The target is a DNA-binding response regulator.

Target sequence: MALRILAVDDEADVLHLLETKLGKAGYEVSTARNGEEGVEKALAERPDIMVVDVMMPKKDGYEVVAEVKGMLGDDAPVIILLTAKGQEQDVIRGLSGGADDYIVKPFSPRELLERIRVALIRRGRISLPRDNAEACGGPDGE

Starting nanobody, numbered sequentially along the chain: QVQLVESGGGLVQAEGSLRLSCLVSGDISSLYILGWYRQAPGKQREFVARITSKGLTGYADSVRGRFTISKDNSKKTLYLQMGSLQPEDTAVYYCRLYQRDPYWGQGTQVTVSS

All structures and changes in binding described here are predictions, not measurements.

## Candidate 1: Y98→L

The binder mutation Y98→L, in CDR3, makes predicted affinity fall sharply, so the starting design remains the incumbent, the best so far. Y98 rests against the target's helical residues L43 and A44, whereas the leucine variant has no reliable modelled pose. Leucine is hydrophobic too, but it probably cannot cover this patch as a broad aromatic ring does.

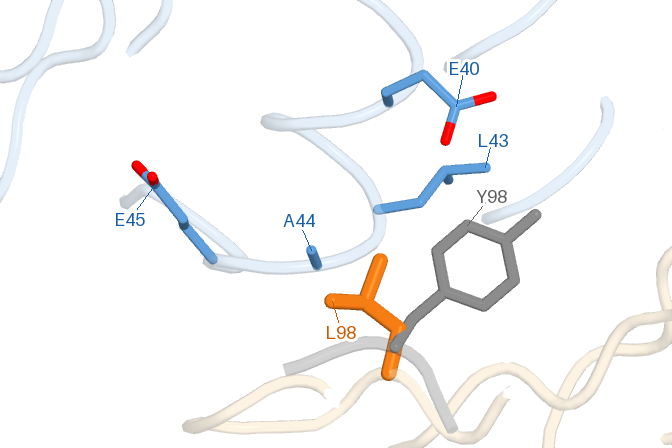
Y98→L overlaid on the incumbent's pose, with the old side chain gray, the new one orange, and target residues E40, L43, A44 and E45 blue. These views use one predicted model apiece and draw its polar contacts as dashes; the text follows the consensus of the predictions, so the two can differ.

## Candidate 2: I33→L

With I33→L in CDR1, predicted affinity falls far below the incumbent's. The original isoleucine sits against target L43, and the mutant cannot be placed with confidence. Since these side chains are the same size and differ in where they branch, the contact seems to depend on shape.

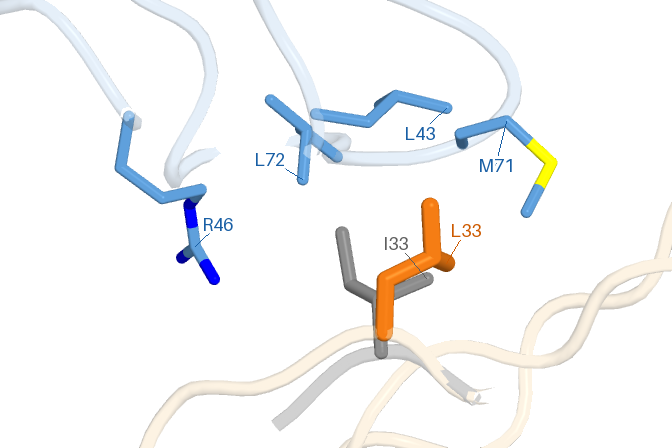
I33→L on the incumbent's pose, near target L43, R46, M71 and L72.

## Candidate 3: R100→P

Predicted affinity falls steeply with R100→P in CDR3. Despite lying near the target's like-charged R4, the arginine forms a salt bridge to E28, leans on E45 and makes a backbone-to-backbone hydrogen bond with A44. The variant's pose is uncertain, but proline lacks both the charge and a backbone NH, and it may also bend the loop unfavorably.

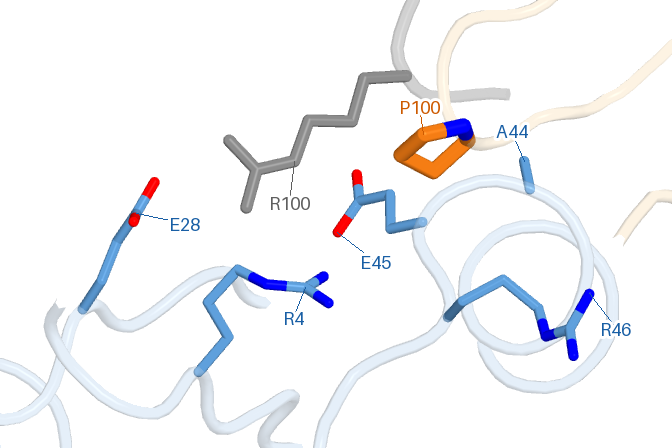
R100→P superimposed on the incumbent, with target R4, E28, A44, E45 and R46.

## Candidate 4: G58→L

In CDR2, G58→L lowers predicted affinity and is dropped. The glycine only grazes target M71, and no dependable pose emerges with leucine. There is little contact to lose here, so the cost may come from added bulk or from restricting a backbone that glycine leaves flexible.

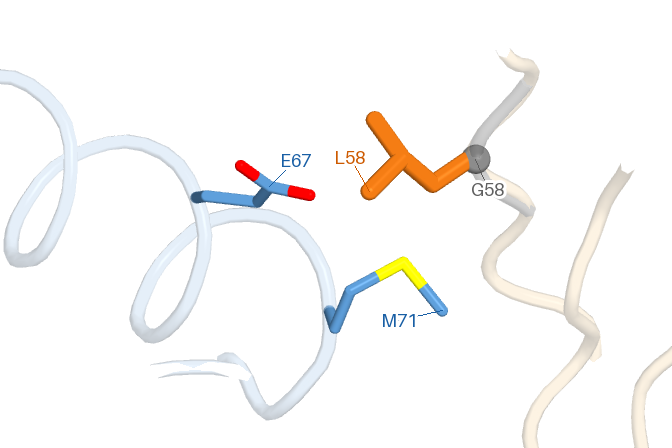
G58→L on the incumbent's pose, beside target E67 and M71.

## Candidate 5: R100→Y

Back in CDR3, R100→Y brings a large fall in predicted affinity. Tyrosine could in principle keep the backbone bond to target A44, but it cannot replace the salt bridge to E28, and the variant finds no convincing pose. Taken with the proline result, this suggests that arginine's charge or long, flexible reach matters.

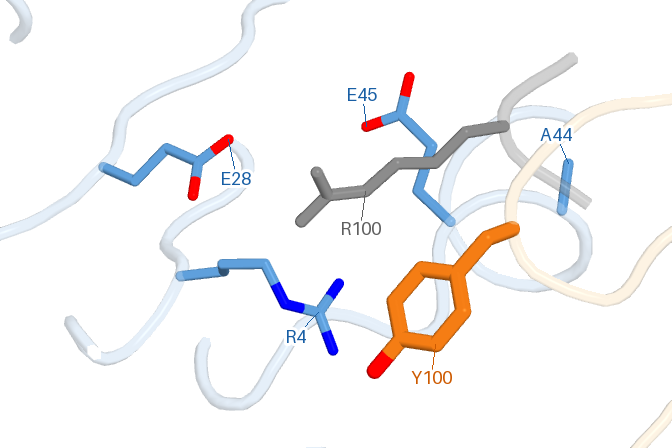
R100→Y overlaid on the incumbent, with target R4, E28, A44 and E45.

## Candidate 6: R50→Y

The CDR2 mutation R50→Y sends predicted affinity far down. R50 pairs its positive charge with the target's E40 and E67 while also lying against L43 and M71. The tyrosine variant has no trustworthy placement. A ring can offer hydrophobic contact, but it would likely leave those glutamates without the charge that arginine supplies.

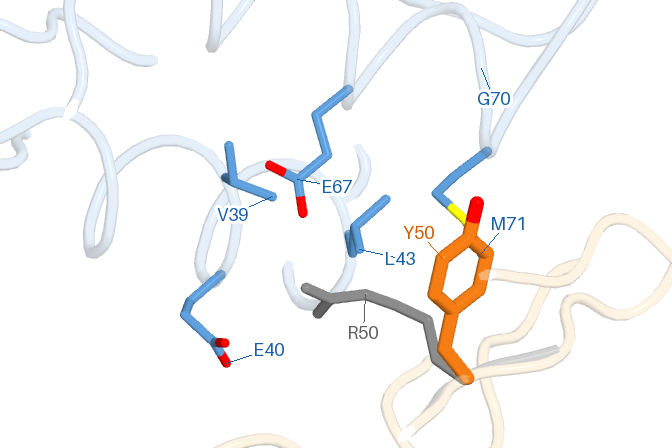
R50→Y on the incumbent's pose, among target V39, E40, L43, E67, G70 and M71.

## Candidate 7: T57→Y

Predicted affinity rises with T57→Y in CDR2, and this candidate becomes the incumbent. Threonine only brushes target M71, and the larger tyrosine does the same, so the contacts do not explain the gain. Y57 is carried forward.

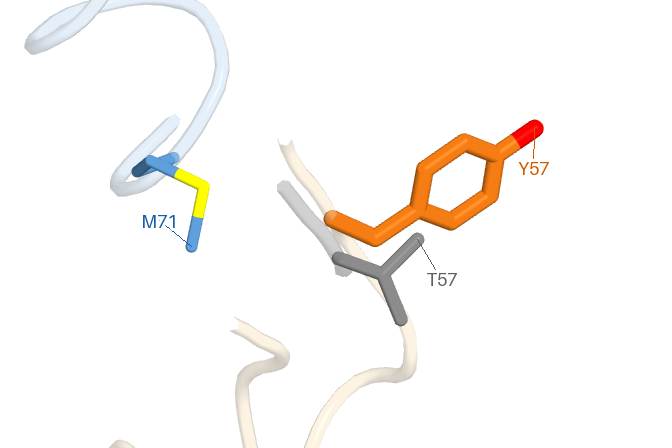
T57→Y beside target M71.

## Candidate 8: Y98→T

Adding Y98→T to the new incumbent's CDR3 causes a steep fall in predicted affinity. The ring that covers target L43 and A44 gives way to a short, polar side chain, and the pose becomes uncertain. Both leucine and threonine fare badly here, which points to a need for tyrosine's size or flat face.

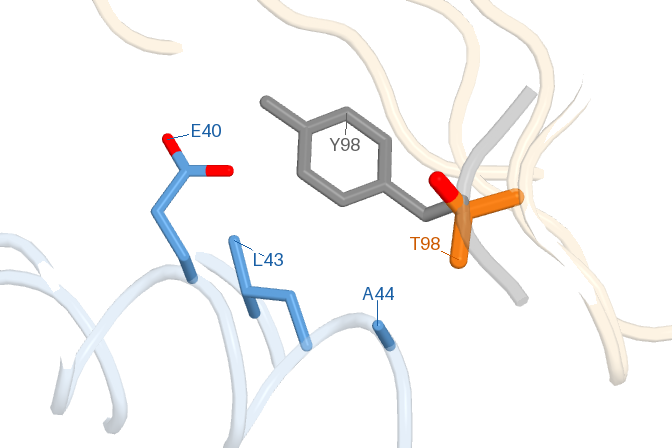
Y98→T superimposed on the incumbent, near target E40, L43 and A44.

## Candidate 9: R96→Y

With R96→Y, also in CDR3, predicted affinity falls heavily. R96 forms a salt bridge with target E40, which neutral tyrosine cannot reproduce, and the variant yields no reliable complex. E40 also engages the binder's R50 and framework residue Y37, so the mutation plausibly disrupts a central polar network.

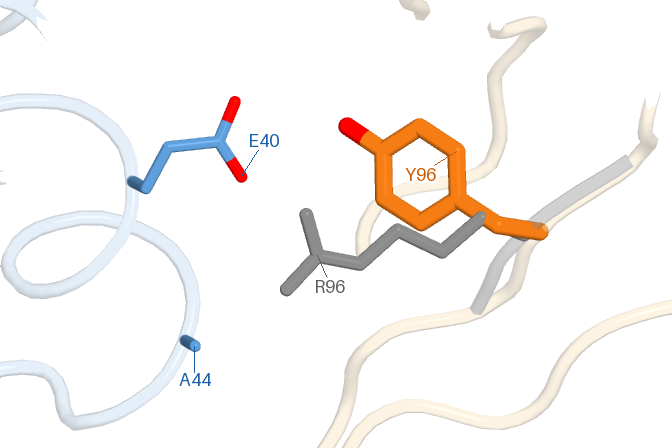
R96→Y on the incumbent's pose, with target E40 and A44.

## Candidate 10: I33→L

The CDR1 mutation I33→L returns, now alongside Y57, and predicted affinity again falls sharply. This time leucine is modelled against target L43, just as isoleucine is, so no lost contact explains the result. A subtler difference in fit, or isoleucine's influence on the local backbone, may be responsible.

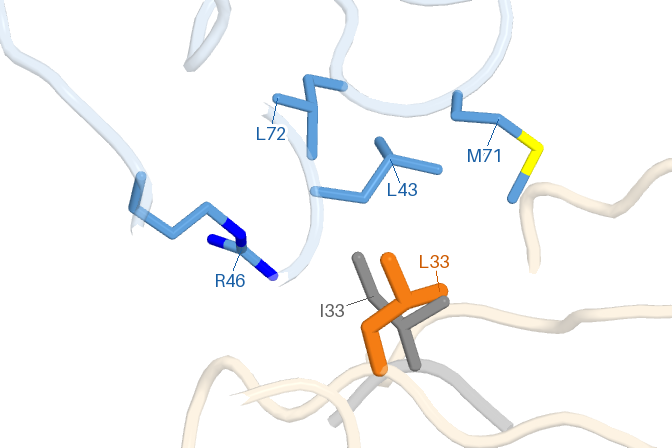
I33→L with target L43, R46, M71 and L72.

## Candidate 11: Q99→R

Predicted affinity falls when CDR3 takes Q99→R. Glutamine and arginine both make only glancing contact with target A44, leaving the loss unexplained. Although the target has several glutamates at this site, the added positive charge gains no salt bridge in the model.

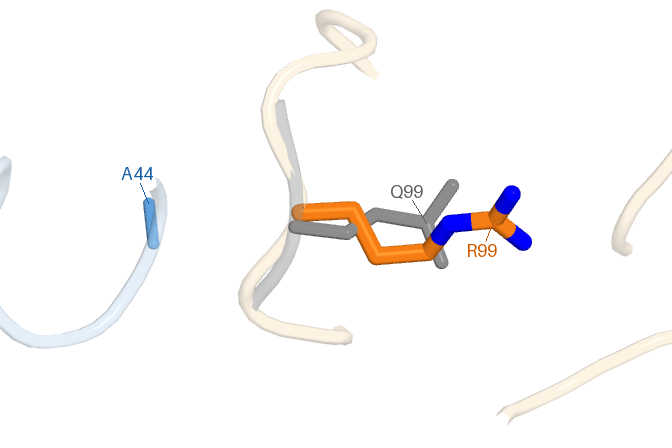
Q99→R next to target A44.

## Candidate 12: Y57→D

Y57→D in CDR2 lowers predicted affinity, so the incumbent keeps its tyrosine. Either residue scarcely reaches target M71, and the contacts offer no explanation. A negative charge may be unwelcome near a largely acidic surface, or the ring may help the loop in a way that aspartate and threonine cannot.

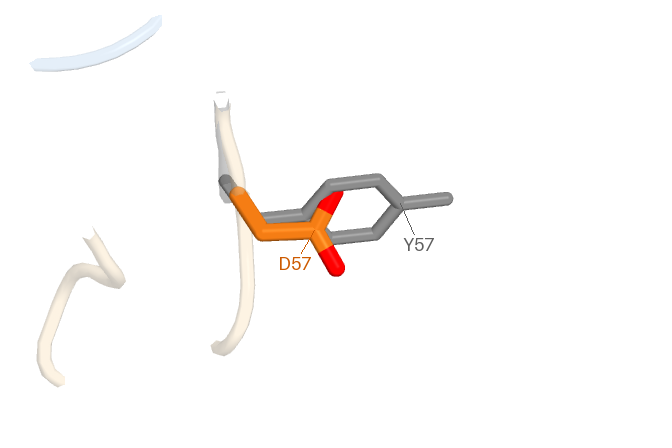
Y57→D with the incumbent laid onto the new pose and no target residue close enough to draw.

## Candidate 13: I51→L

The CDR2 mutation I51→L leaves predicted affinity about level, and the incumbent stays. Both side chains merely skim target M71. The same swap is costly at binder position 33, so its tolerance here may reflect how little this residue takes part in the interface.

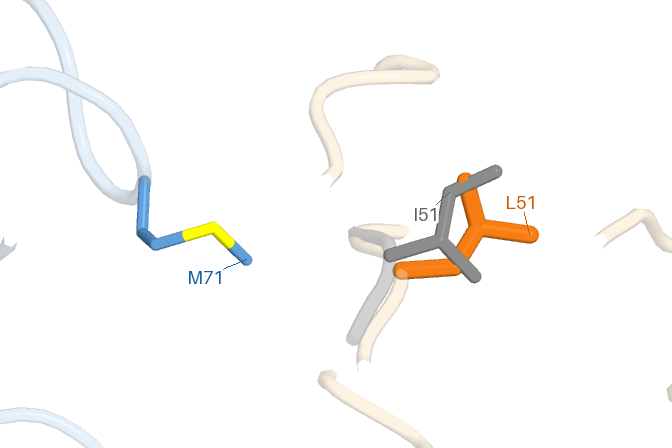
I51→L near target M71.

## Candidate 14: R50→Y

Repeated on the incumbent carrying Y57, R50→Y in CDR2 once more produces a large fall in predicted affinity. It removes the charge that pairs with target E40 and E67, and again no credible pose results. Seeing this in both backgrounds strengthens the inference that arginine suits this meeting point of acidic and hydrophobic surfaces.

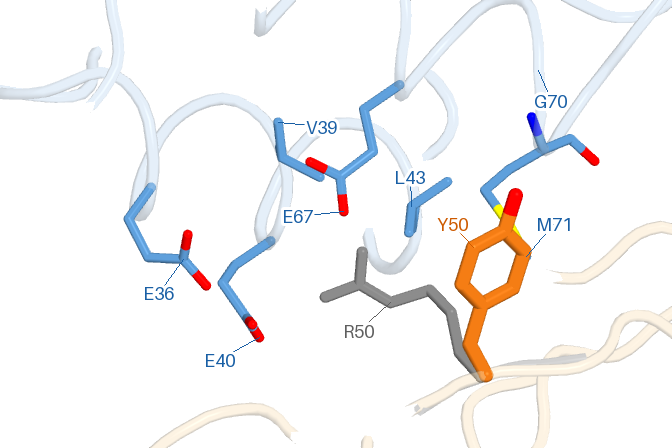
R50→Y overlaid on the incumbent, among target E36, E40, L43, E67 and M71.

## Candidate 15: L56→N

With L56→N in CDR2, predicted affinity rises, and the mutation joins Y57 in a new incumbent. Leucine only lightly touches target G70, M71 and G73. Asparagine settles against M71 and hydrogen-bonds to its backbone. Backbone groups near the end of a helix often lack partners within it, so a short amide that supplies one is a plausible source of the gain.

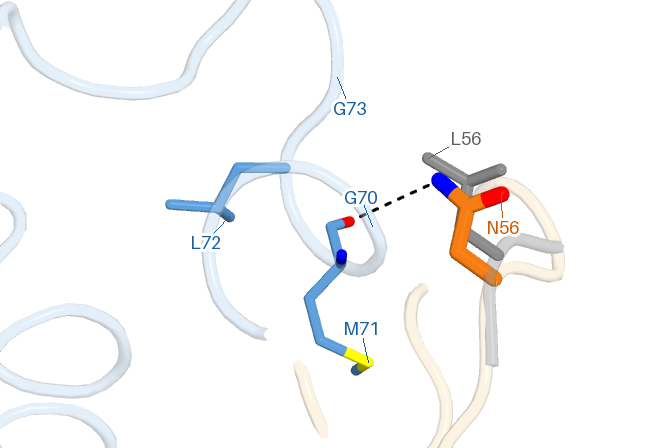
L56→N with target G70, M71, L72 and G73.

## Candidate 16: T52→L

Predicted affinity falls a long way with T52→L in CDR2, and the incumbent holds. Threonine nestles against target M71, while the leucine variant cannot be positioned reliably. The longer side chain may crowd this contact, or the loop may miss threonine's hydroxyl.

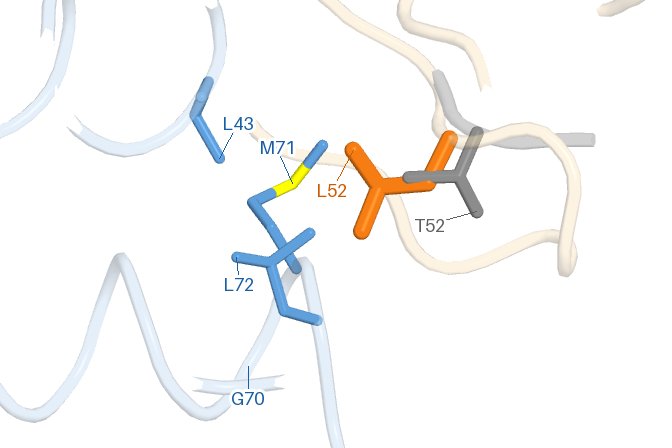
T52→L on the incumbent's pose, near target L43, G70, M71 and L72.

## What the predictions favor

The best design is T57→Y + L56→N. Its predicted affinity is far above the starting nanobody's, and its interface is modelled with moderate confidence.

Final sequence: QVQLVESGGGLVQAEGSLRLSCLVSGDISSLYILGWYRQAPGKQREFVARITSKGNYGYADSVRGRFTISKDNSKKTLYLQMGSLQPEDTAVYYCRLYQRDPYWGQGTQVTVSS

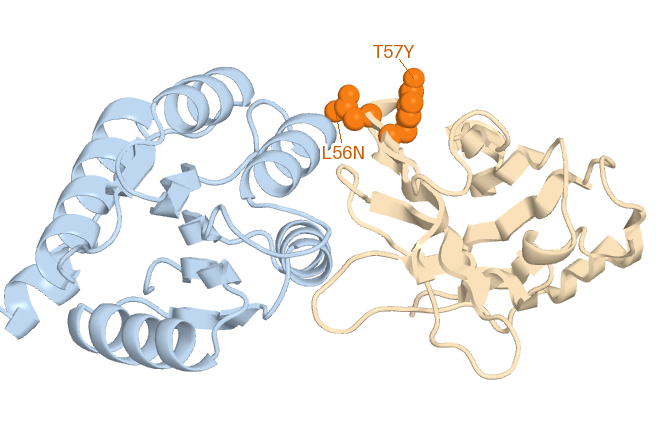
The final complex, with the target pale blue, the binder pale orange and the changed side chains N56 and Y57 as orange spheres.

The predictions favor positive charges placed where they can reach the target's acidic residues. In the final model, binder R50 pairs with target E36, E40 and E67, R96 with E40, and K54 with D75, while binder Y37 hydrogen-bonds to E40. K54 and Y37 are untested by mutation. Arginine is also preferred at binder position 100, which keeps its backbone bond to target A44 and lies against R4 and E45, although its salt bridge to E28 is absent from the final model.

Around the target's hydrophobic L43, A44 and M71, shape appears to matter. The favored binder has isoleucine at 33, a compact threonine at 52 and a broad tyrosine at 98. At the edge, it has an asparagine at 56 that can reach the target's backbone, glycine at 58 and, for unclear reasons, tyrosine at 57.

The predictions argue against trading the interface arginines for neutral residues, shrinking Y98, adding arginine at 99 or aspartate at 57, and treating leucine as a safe substitute at 33, 52 or 58.